User: I have a target and a starting binder. The target is a ribosome hibernation-promoting factor of the HPF/YfiA family from Vibrio, possibly one domain of it, and the binder is a nanobody.
Target sequence: MKVSITGKNIDITSAIRTHIESKFKKLEKWQVDIISCQAVFSEEPNKQKKFEAVIKVPKGQLVASSMHEDLYAAVNDVEHKLERQLNKLRHKPAARRAEKFEVEETE
Starting nanobody sequence: QVQLAETGGGLVQPGGARTLSCAASESISRFNTLGWYRQAPGKPRELVAEITPGGTTWYGDSLKGRFTISRDNAANTVNLQMNNLAPEDTALYYCNALLFSGSGPYDYWGQGTQVTVSS

Predicted complex (target, then binder):
């Protein structure tokens, strides 16, 4: 899956880009038309990295974020949060807008 | 509030070319992505092109290399060069800007400019 990735004070290496694209490819199996996917890494205090993603779909957007010292862990957590939202979307598409979370910050 | 204004639409003959421009009320360098989307009547909105501040670009799969997105920081615009236009390119074209900030992502859209390719 193509992901538009930017870094705020973090270099996006080919390794992390490949990891993001590989993890986000799993989102394609939910049979939801994904219009675009955009993500950003940013450096935060205390050696934390923030990874945020927006997935645009026909009836709105899905948003998730996570903070970890490990960039790869942040990506994995965001991917899991987006999977949960995609699962809800597939089960209740007509009510998606009213139940949509802007950012899922569990755990 | 960020405002986006598209210009450059209109009627064009098949095989023709057109440049769309999107002017922003704030500096385009502050956004994480800028892009063009389009929606034909009765169809879902689709990605045409995206560009990052670093100049990395992405294009929709159906465009066959006919379209080019660019930034003009001096004019504070995001431009879409469209070549070899065909009737299937007839659509309302929207400018989009995405900003990730501390209070959440902000997704801004223009009102759109119509491009009509008539035979």
């Amino acid at each position: 899956m193509k992901v538009s990735i930017t870094g705020k004070n973090i270099d996006i290496t080919s390794a992390i880009r490949t990891h993001i694209e590989s993890k986000f490819k799993k989102l394609e199996k939910w049979q939801v038309d994904i219009i675009s996917c955009q993500a950003v890494f940013s450096e935060e205090p205390n050696k934390q990295k923030k990874f945020e993603a927006v997935i645009k779909v026909p009836k709105g957007q899905l948003v998730a974020s996570s903070m970890h010292e490990d960039l790869y862990a942040a990506v994995n957590d965001v991917e899991h949060k987006l999977e949960r939202q995609l699962n809800k979307l597939r089960h209740k598409p007509a009510a998606r807008r009213a139940e949509k979370f802007e950012v899922e910050e569990t755990e | 509030q960020v405002q986006l204004a598209e210009t450059g639409g209109g009627l064009v003959q098949p095989g023709g070319a057109r440049t769309l421009s999107c002017a922003a009320s704030e500096s385009i360098s502050r956004f994480n992505t800028l892009g063009w989307y389009r929606q034909a009547p009765g169809k879902p909105r689709e990605l045409v092109a995206e560009i990052t501040p670093g100049g990395t670009t992405w294009y929709g799969d159906s465009l066959k290399g006919r379209f080019t997105i660019s930034r003009d920081n001096a004019a504070n615009t995001v431009n879409l060069q469209m070549n070899n236009l065909a009737p299937e390119d007839t659509a309302l074209y929207y400018c989009n800007a995405l900003l990730f900030s501390g209070s959440g992502p902000y997704d801004y859209w223009g009102q759109g400019t119509q491009v009509t390719v008539s035979s």
How does the binder sit?

Advisor: Everything here, poses and binding effects alike, is a computer prediction and not a laboratory measurement. Residues are numbered sequentially along each chain, not by an antibody scheme.

The nanobody lies across neighbouring strands of the target. In CDR3, Phe100 is the centre: it packs on the target's Gln38, Ala39, Val40, Glu52, Ala53 and Val54, and its backbone hydrogen-bonds to Lys8. Beside it, Leu98 packs on Gln38 and Val54, Pro105 packs on Val54 and Val63, and Asp107 forms a salt bridge with Lys56. Framework Tyr37 and Trp109 also pack on Lys56. CDR1 and CDR2 cover the other side: Thr33 and Glu50 meet Gln38, Thr52 meets Thr6, and Trp58 rests on Lys2 and Ser4.

User: Start with CDR3. What does p.Pro105Trp do, putting a large aromatic ring where a compact proline was?

Advisor: This design is a far poorer predicted binder, so the starting sequence remains the working design. Pro105 packs on the target's Val54 and Val63, a small nonpolar patch. With Trp105 the model settles on no trustworthy pose, so there are no new contacts to read. The ring's bulk may be too much for this spot.

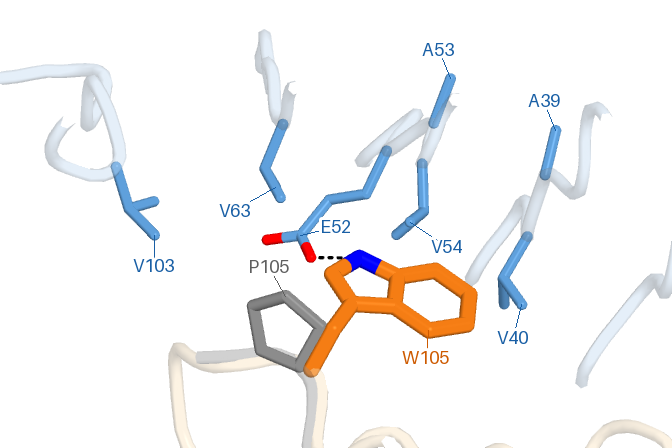
p.Pro105Trp, with the old side chain in gray, the new one in orange and target residues including Val54 and Val63 in blue. In every panel, a dashed line is a polar contact in that particular model; some don't hold up in repeat predictions, and the text doesn't count them.

User: And p.Leu98Ile, also in CDR3? The two side chains are isomers.

Advisor: Predicted binding is much weaker, and Leu98 stays. Leucine packs on the target's Gln38 and Val54; the isoleucine version gives no reliable pose. Since size and polarity hardly differ, the likelier issue is shape: isoleucine branches closer to the backbone.

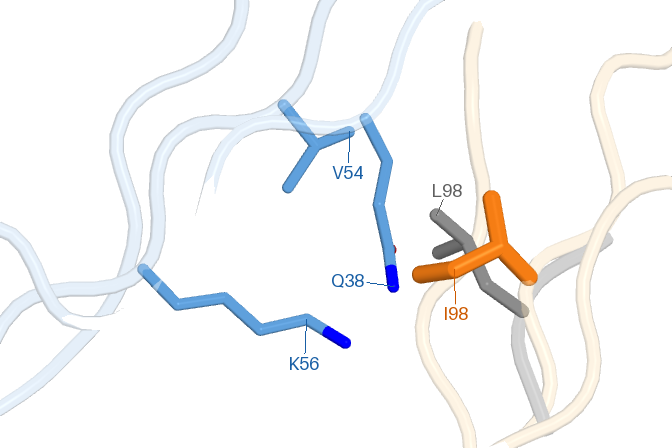
p.Leu98Ile beside the target's Gln38, Val54 and Lys56.

User: Now CDR1: p.Asn32Asp swaps a neutral side chain for a negatively charged one of similar size.

Advisor: Predicted affinity rises, and Asp32 joins the working design. Asn32 only grazes the target's Thr6, Lys8 and Val40. Asp32 forms a salt bridge with Lys8, packs on Val40, and hydrogen-bonds to Thr6 through its backbone. Opposite charges plausibly account for much of the gain. Elsewhere, the binder's Leu47 now packs on Ser36, Pro53 packs on Thr6, and Asp61 pairs with Lys2.

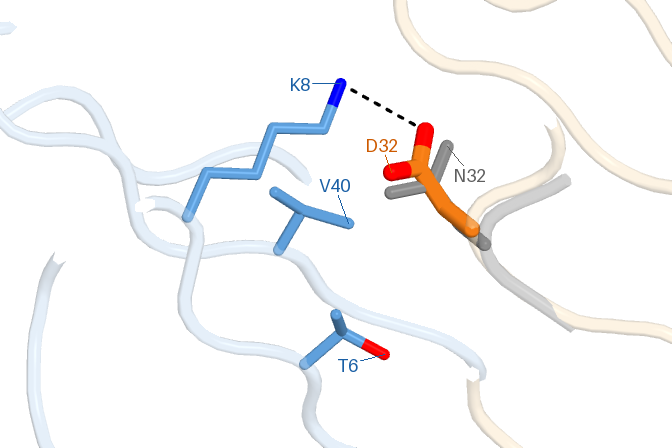
p.Asn32Asp with the target's Thr6, Lys8 and Val40.

User: With Asp32 in place, what about p.Tyr106Lys, late in CDR3?

Advisor: Predicted binding is essentially unchanged, and Tyr106 is kept. Neither the tyrosine nor the lysine holds a steady contact with the target, which fits the flat result: even a change from aromatic to charged matters little where the side chain isn't engaged.

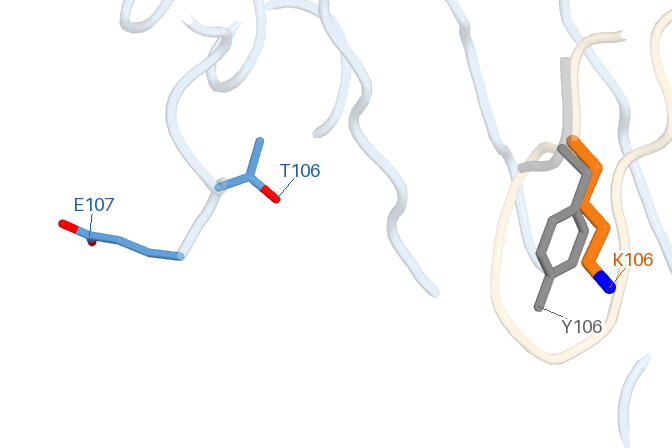
p.Tyr106Lys, drawn with the target's Thr106 and Glu107.

User: Phe100 looked central. What happens with p.Phe100Arg?

Advisor: This one is a far poorer predicted binder, and Phe100 stays. The phenylalanine packs across Gln38, Ala39, Val40, Glu52, Ala53 and Val54 of the target, while its backbone bonds to Lys8. Arg100 leaves no dependable pose. A positive charge is probably a bad match for a largely nonpolar surface with a lysine nearby, even though Glu52 is also there.

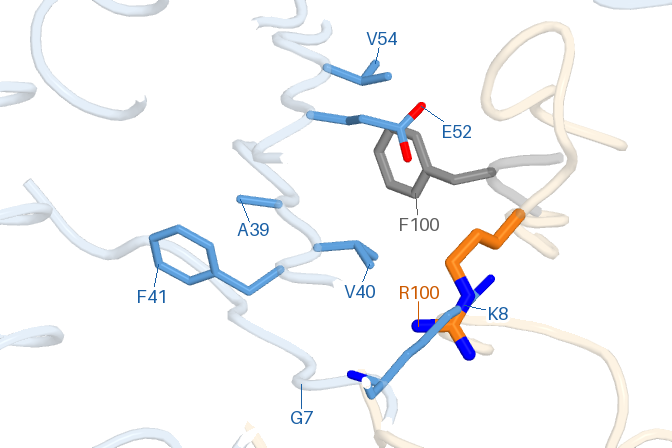
p.Phe100Arg, the variant laid onto the earlier design's pose, near the target's Lys8, Val40, Glu52 and Val54.

User: Then a nonpolar replacement at the same place: p.Phe100Leu?

Advisor: Predicted binding is weaker, though not as drastically as with arginine, so the working design keeps Phe100. Leu100 still packs on the target's Val40, Glu52 and Val54, but loses Gln38, Ala39, Ala53 and the backbone hydrogen bond to Lys8. The binder's Pro105 also stops packing on Val54, and Tyr37 gives up a hydrogen bond to Gln38, while Thr33 gains one there. The smaller side chain likely covers too little surface.

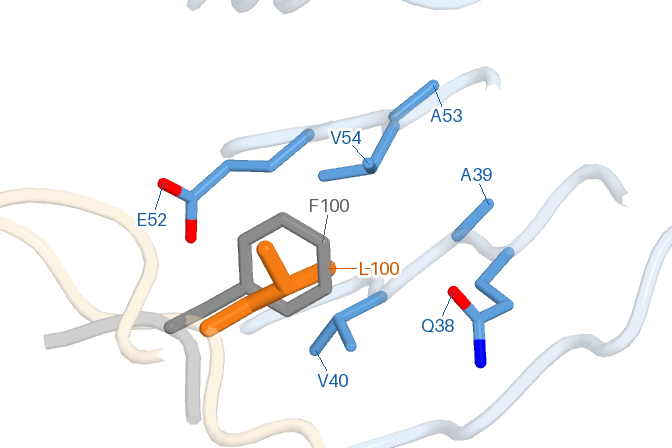
p.Phe100Leu over the target's Gln38, Ala39, Val40, Glu52, Ala53 and Val54.

User: Back to position 98, this time with an aromatic residue: p.Leu98Tyr?

Advisor: Predicted affinity falls sharply, and Leu98 remains. Its packing on the target's Gln38 and Val54 has no readable replacement, because the tyrosine version yields no confident placement. Tyrosine is larger and carries a polar hydroxyl, either of which could be unwelcome here.

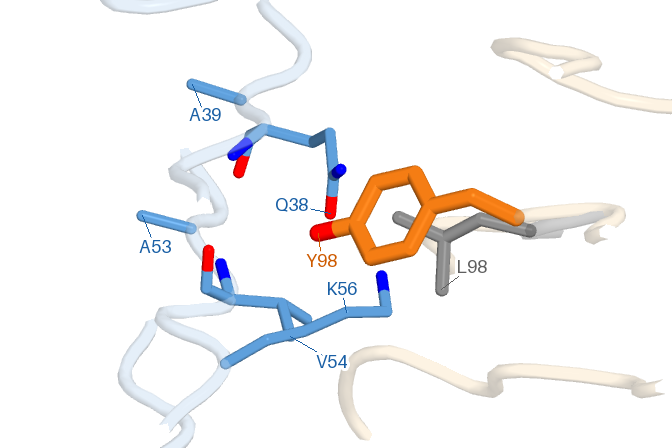
p.Leu98Tyr, the variant laid onto the earlier design's pose, near the target's Gln38, Ala39, Val54 and Lys56.

User: And p.Phe100Ile, the branched alternative to leucine?

Advisor: It is a poorer predicted binder, so Phe100 holds its place. Ile100 keeps most of the packing, on the target's Gln38, Ala39, Val40, Glu52 and Val54, but loses Ala53 and the backbone bond to Lys8. Around the edge, Trp58 gains a hydrogen bond to the backbone of Val3, while Leu47 leaves Ser36 and both Tyr59 and Asp61 lose their links to Lys2. As with leucine, the lack of a broad aromatic ring is a reasonable explanation.

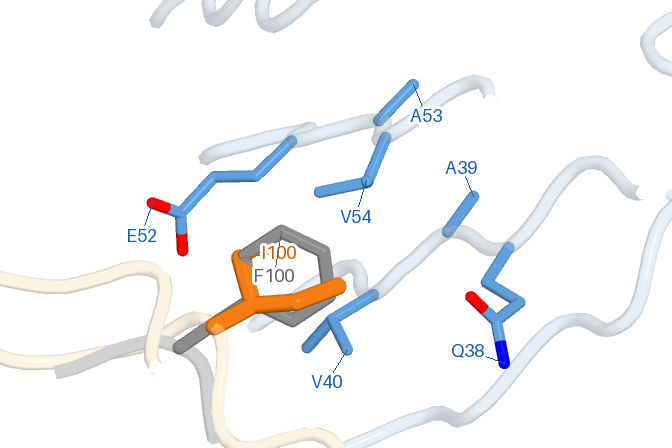
p.Phe100Ile over the target's Gln38, Ala39, Val40, Glu52, Ala53 and Val54.

User: Move to CDR2: p.Trp58Gln trades a big aromatic for a smaller polar side chain.

Advisor: Predicted binding is stronger, and Gln58 is carried forward. The contacts don't show why. Trp58 packs on the target's Lys2 and Ser4, whereas Gln58 packs only on Lys2, and the binder's Tyr59 and Asp61 lose their bonds to Lys2. One possibility is that a polar side chain suits this polar edge better than a bulky ring.

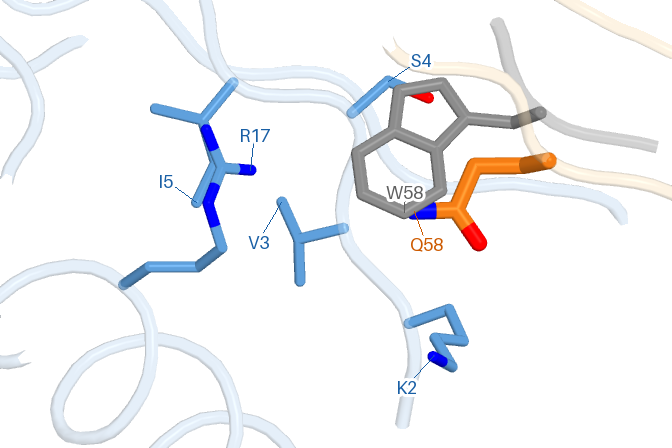
p.Trp58Gln near the target's Lys2, Val3, Ser4, Ile5 and Arg17.

User: Next, three mutations together on the Gln58 version: p.Pro53Ser in CDR2, with p.Ser103Gly and p.Pro105Leu in CDR3.

Advisor: The triple mutant is a better predicted binder, and all three changes enter the working design. Contacts, however, thin out. Ser53 merely grazes the target's Thr6, where Pro53 packed; Gly103 comes just within reach of Lys50; and Leu105 keeps Val54 but not Val63. Leu98 also loses Val54, and Phe100 loses Ala39. The contacts leave the gain unexplained, and since the mutations arrived together, none can claim it.

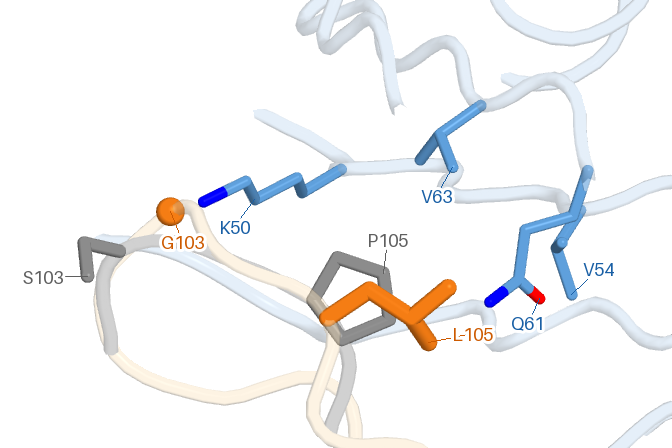
p.Pro105Leu and p.Ser103Gly near the target's Lys50, Val54, Gln61 and Val63.

User: On that background, p.Thr33Phe in CDR1 replaces a small polar residue with an aromatic one. What follows?

Advisor: Predicted affinity rises again, and Phe33 is kept. Thr33 packs only on the target's Gln38; Phe33 spreads over Ser4, Thr6, Gln38, Ala39 and Val40. That larger nonpolar surface is the likely benefit. Its neighbours shift too: Thr52 packs on Thr6 instead of Ser4, Ser53 gains a hydrogen bond to Thr6, Glu50 no longer packs on Ser4, and Asp32 loses its backbone bond to Thr6.

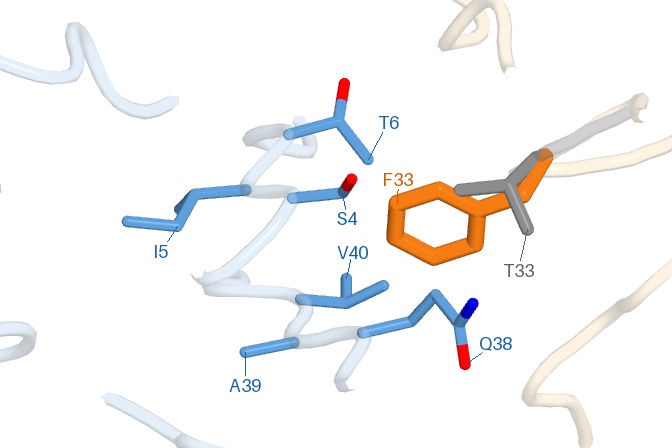
p.Thr33Phe over the target's Ser4, Ile5, Thr6, Gln38, Ala39 and Val40.

User: Does position 58 respond to an aromatic now? Consider p.Gln58Tyr.

Advisor: Predicted binding stays level, so Gln58 remains. In the current pose Gln58 packs on the target's Lys2 and Ser4. Tyr58 does the same and adds hydrogen bonds to the backbone of Ile5 and to Arg17, while the binder's Asn96 gains one to Lys56. More bonds bring no clear gain, perhaps because polar contacts at an edge compete with water.

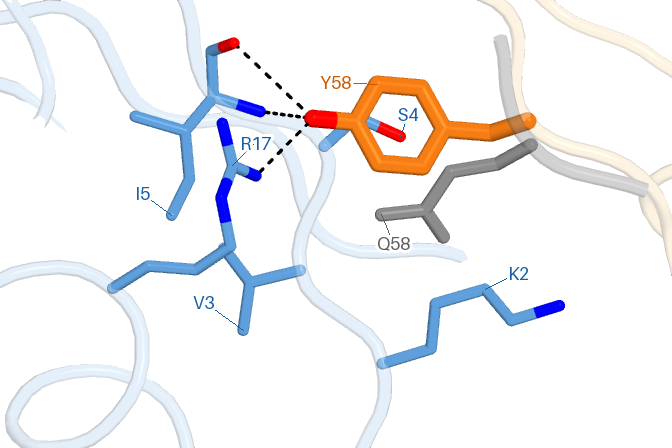
p.Gln58Tyr near the target's Lys2, Val3, Ser4, Ile5 and Arg17.

User: What about p.Gln58Asn, the same chemistry on a shorter side chain?

Advisor: No real difference in predicted affinity, and the working design is unaltered. Asn58 still packs on the target's Lys2 and exchanges its packing on Ser4 for a hydrogen bond to it. One modest polar contact seems to stand in for another.

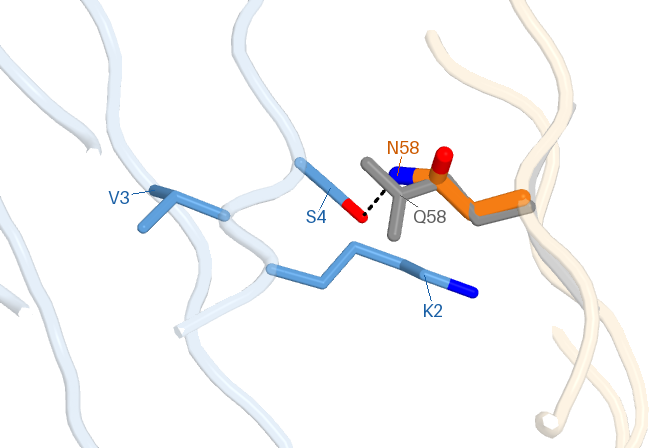
p.Gln58Asn near the target's Lys2, Val3 and Ser4.

User: Now p.Gln58Asn again, combined with p.Ser101Ala and p.Leu105Pro, both in CDR3?

Advisor: This design is about as good a predicted binder as the working design, which stays put. Asn58 makes the same contacts as it does alone. Residue 101 has no steady target contact as serine or alanine, and Pro105 packs on the target's Val54 and Val63 just as Leu105 does. Leu98 regains Val54, but Glu50 stops packing on Gln38 and Asp61 loses its salt bridge with Lys2. Similar nonpolar contact at 105 fits the level result, though small opposing effects could be hidden in the combination.

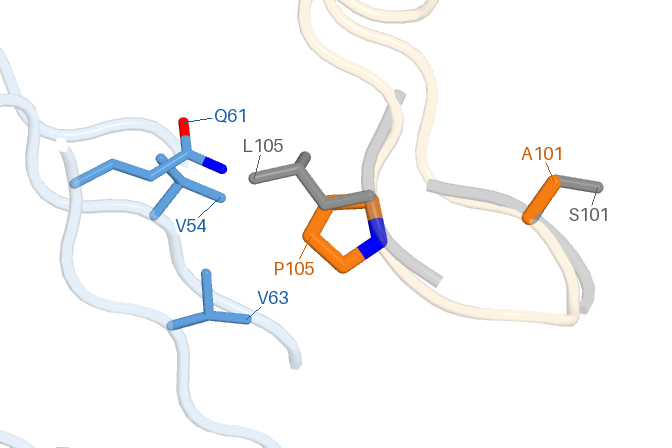
p.Leu105Pro and p.Ser101Ala near the target's Val54, Gln61 and Val63.

User: Return to CDR1. What does p.Asp32Ser do, removing the charge but leaving a polar group?

Advisor: Predicted binding is weaker, and Asp32 stays. The aspartate has a salt bridge with the target's Lys8 and packs on Val40; Ser32 only skims Thr6 and Val40, and Phe100 loses its packing on Ala53. The missing negative charge is the natural suspect, in line with the earlier gain from Asn32 to Asp32.

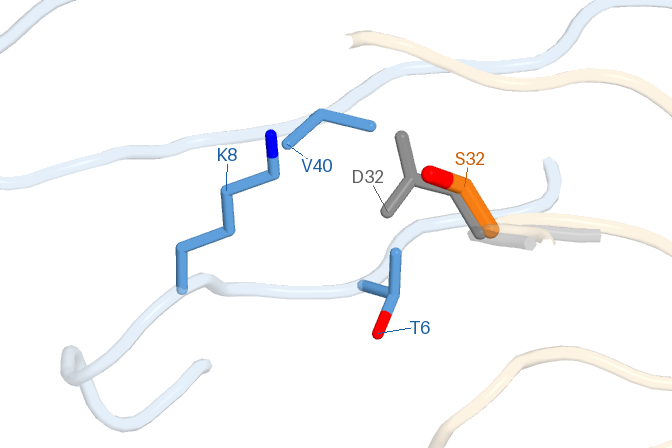
p.Asp32Ser with the target's Thr6, Lys8 and Val40.

User: And p.Gln58Val, which takes polarity away from position 58 altogether?

Advisor: Predicted affinity is about the same, and Gln58 is retained. Val58 packs on the target's Lys2 and Ser4, exactly as glutamine does. That weakens the idea that this position needs a polar side chain; light packing appears to be enough.

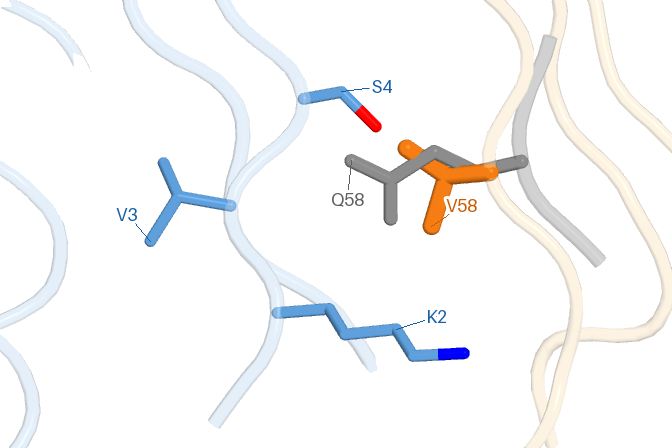
p.Gln58Val near the target's Lys2, Val3 and Ser4.

User: Finally for CDR1, p.Phe33Trp: one aromatic for a larger one?

Advisor: It is a far poorer predicted binder, and Phe33 stays. Trp33 still packs on the target's Ser4, Thr6, Gln38 and Ala39 and even gains a hydrogen bond to Ser4, but it loses Val40. Nearby, Asp32 also leaves Val40, Glu50 stops packing on Gln38, and Ser53 loses its bond to Thr6. The extra bulk may disturb these neighbours, though the contact changes look modest for so large a drop.

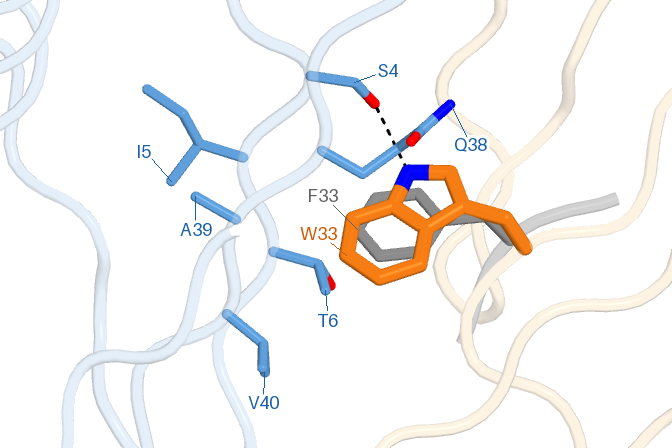
p.Phe33Trp over the target's Ser4, Ile5, Thr6, Gln38, Ala39 and Val40.

User: Which design comes out on top overall?

Advisor: The one carrying p.Asn32Asp, p.Thr33Phe, p.Pro53Ser, p.Trp58Gln, p.Ser103Gly and p.Pro105Leu. It is a far better predicted binder than the starting nanobody, with a confidently predicted interface.
Final nanobody sequence: QVQLAETGGGLVQPGGARTLSCAASESISRFDFLGWYRQAPGKPRELVAEITSGGTTQYGDSLKGRFTISRDNAANTVNLQMNNLAPEDTALYYCNALLFSGGGLYDYWGQGTQVTVSS

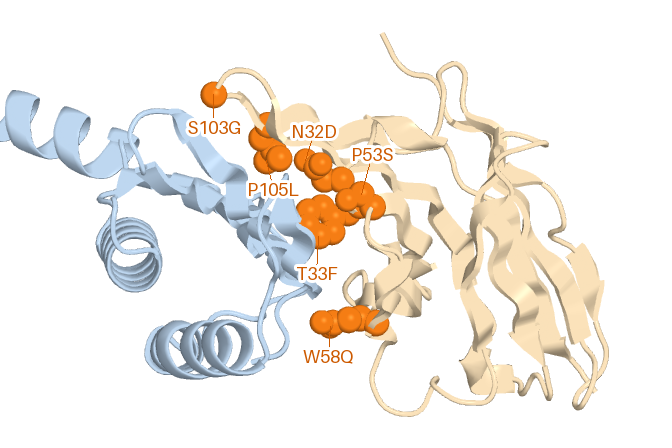
The whole final complex, with the target in pale blue, the binder in pale orange and the side chains that differ from the start as orange spheres.

User: So what does this target want from a binder?

Advisor: The predictions favor a nonpolar core with charges matched around it. At the core, binder position 100 calls for phenylalanine over the target's Val40, Glu52, Ala53 and Val54: leucine and isoleucine are weaker, arginine far worse. Position 98 favors leucine specifically, since isoleucine and tyrosine both fail badly. Position 33 rewards phenylalanine over threonine, but tryptophan goes too far.

Position 32 wants a negative charge facing the target's Lys8; asparagine and serine both do less well. Asp107 and Asp61 make similar pairings with Lys56 and Lys2, but neither was varied, so their importance is untested.

Position 105 accepts a compact nonpolar side chain against Val54 and Val63. Proline and leucine look interchangeable, though they were compared only within combinations, and tryptophan is strongly disfavored. Position 58 is tolerant: glutamine, asparagine, valine and tyrosine come out level, and only the original tryptophan ranks lower, in an earlier background. The shares of Ser53 and Gly103 in the gain remain unknown, and position 106 barely matters.

What to avoid, then, is charge in the core, oversized rings at 33 and 105, and the assumption that more contacts mean better binding: several predicted gains came with fewer, and extra hydrogen bonds at 58 brought none.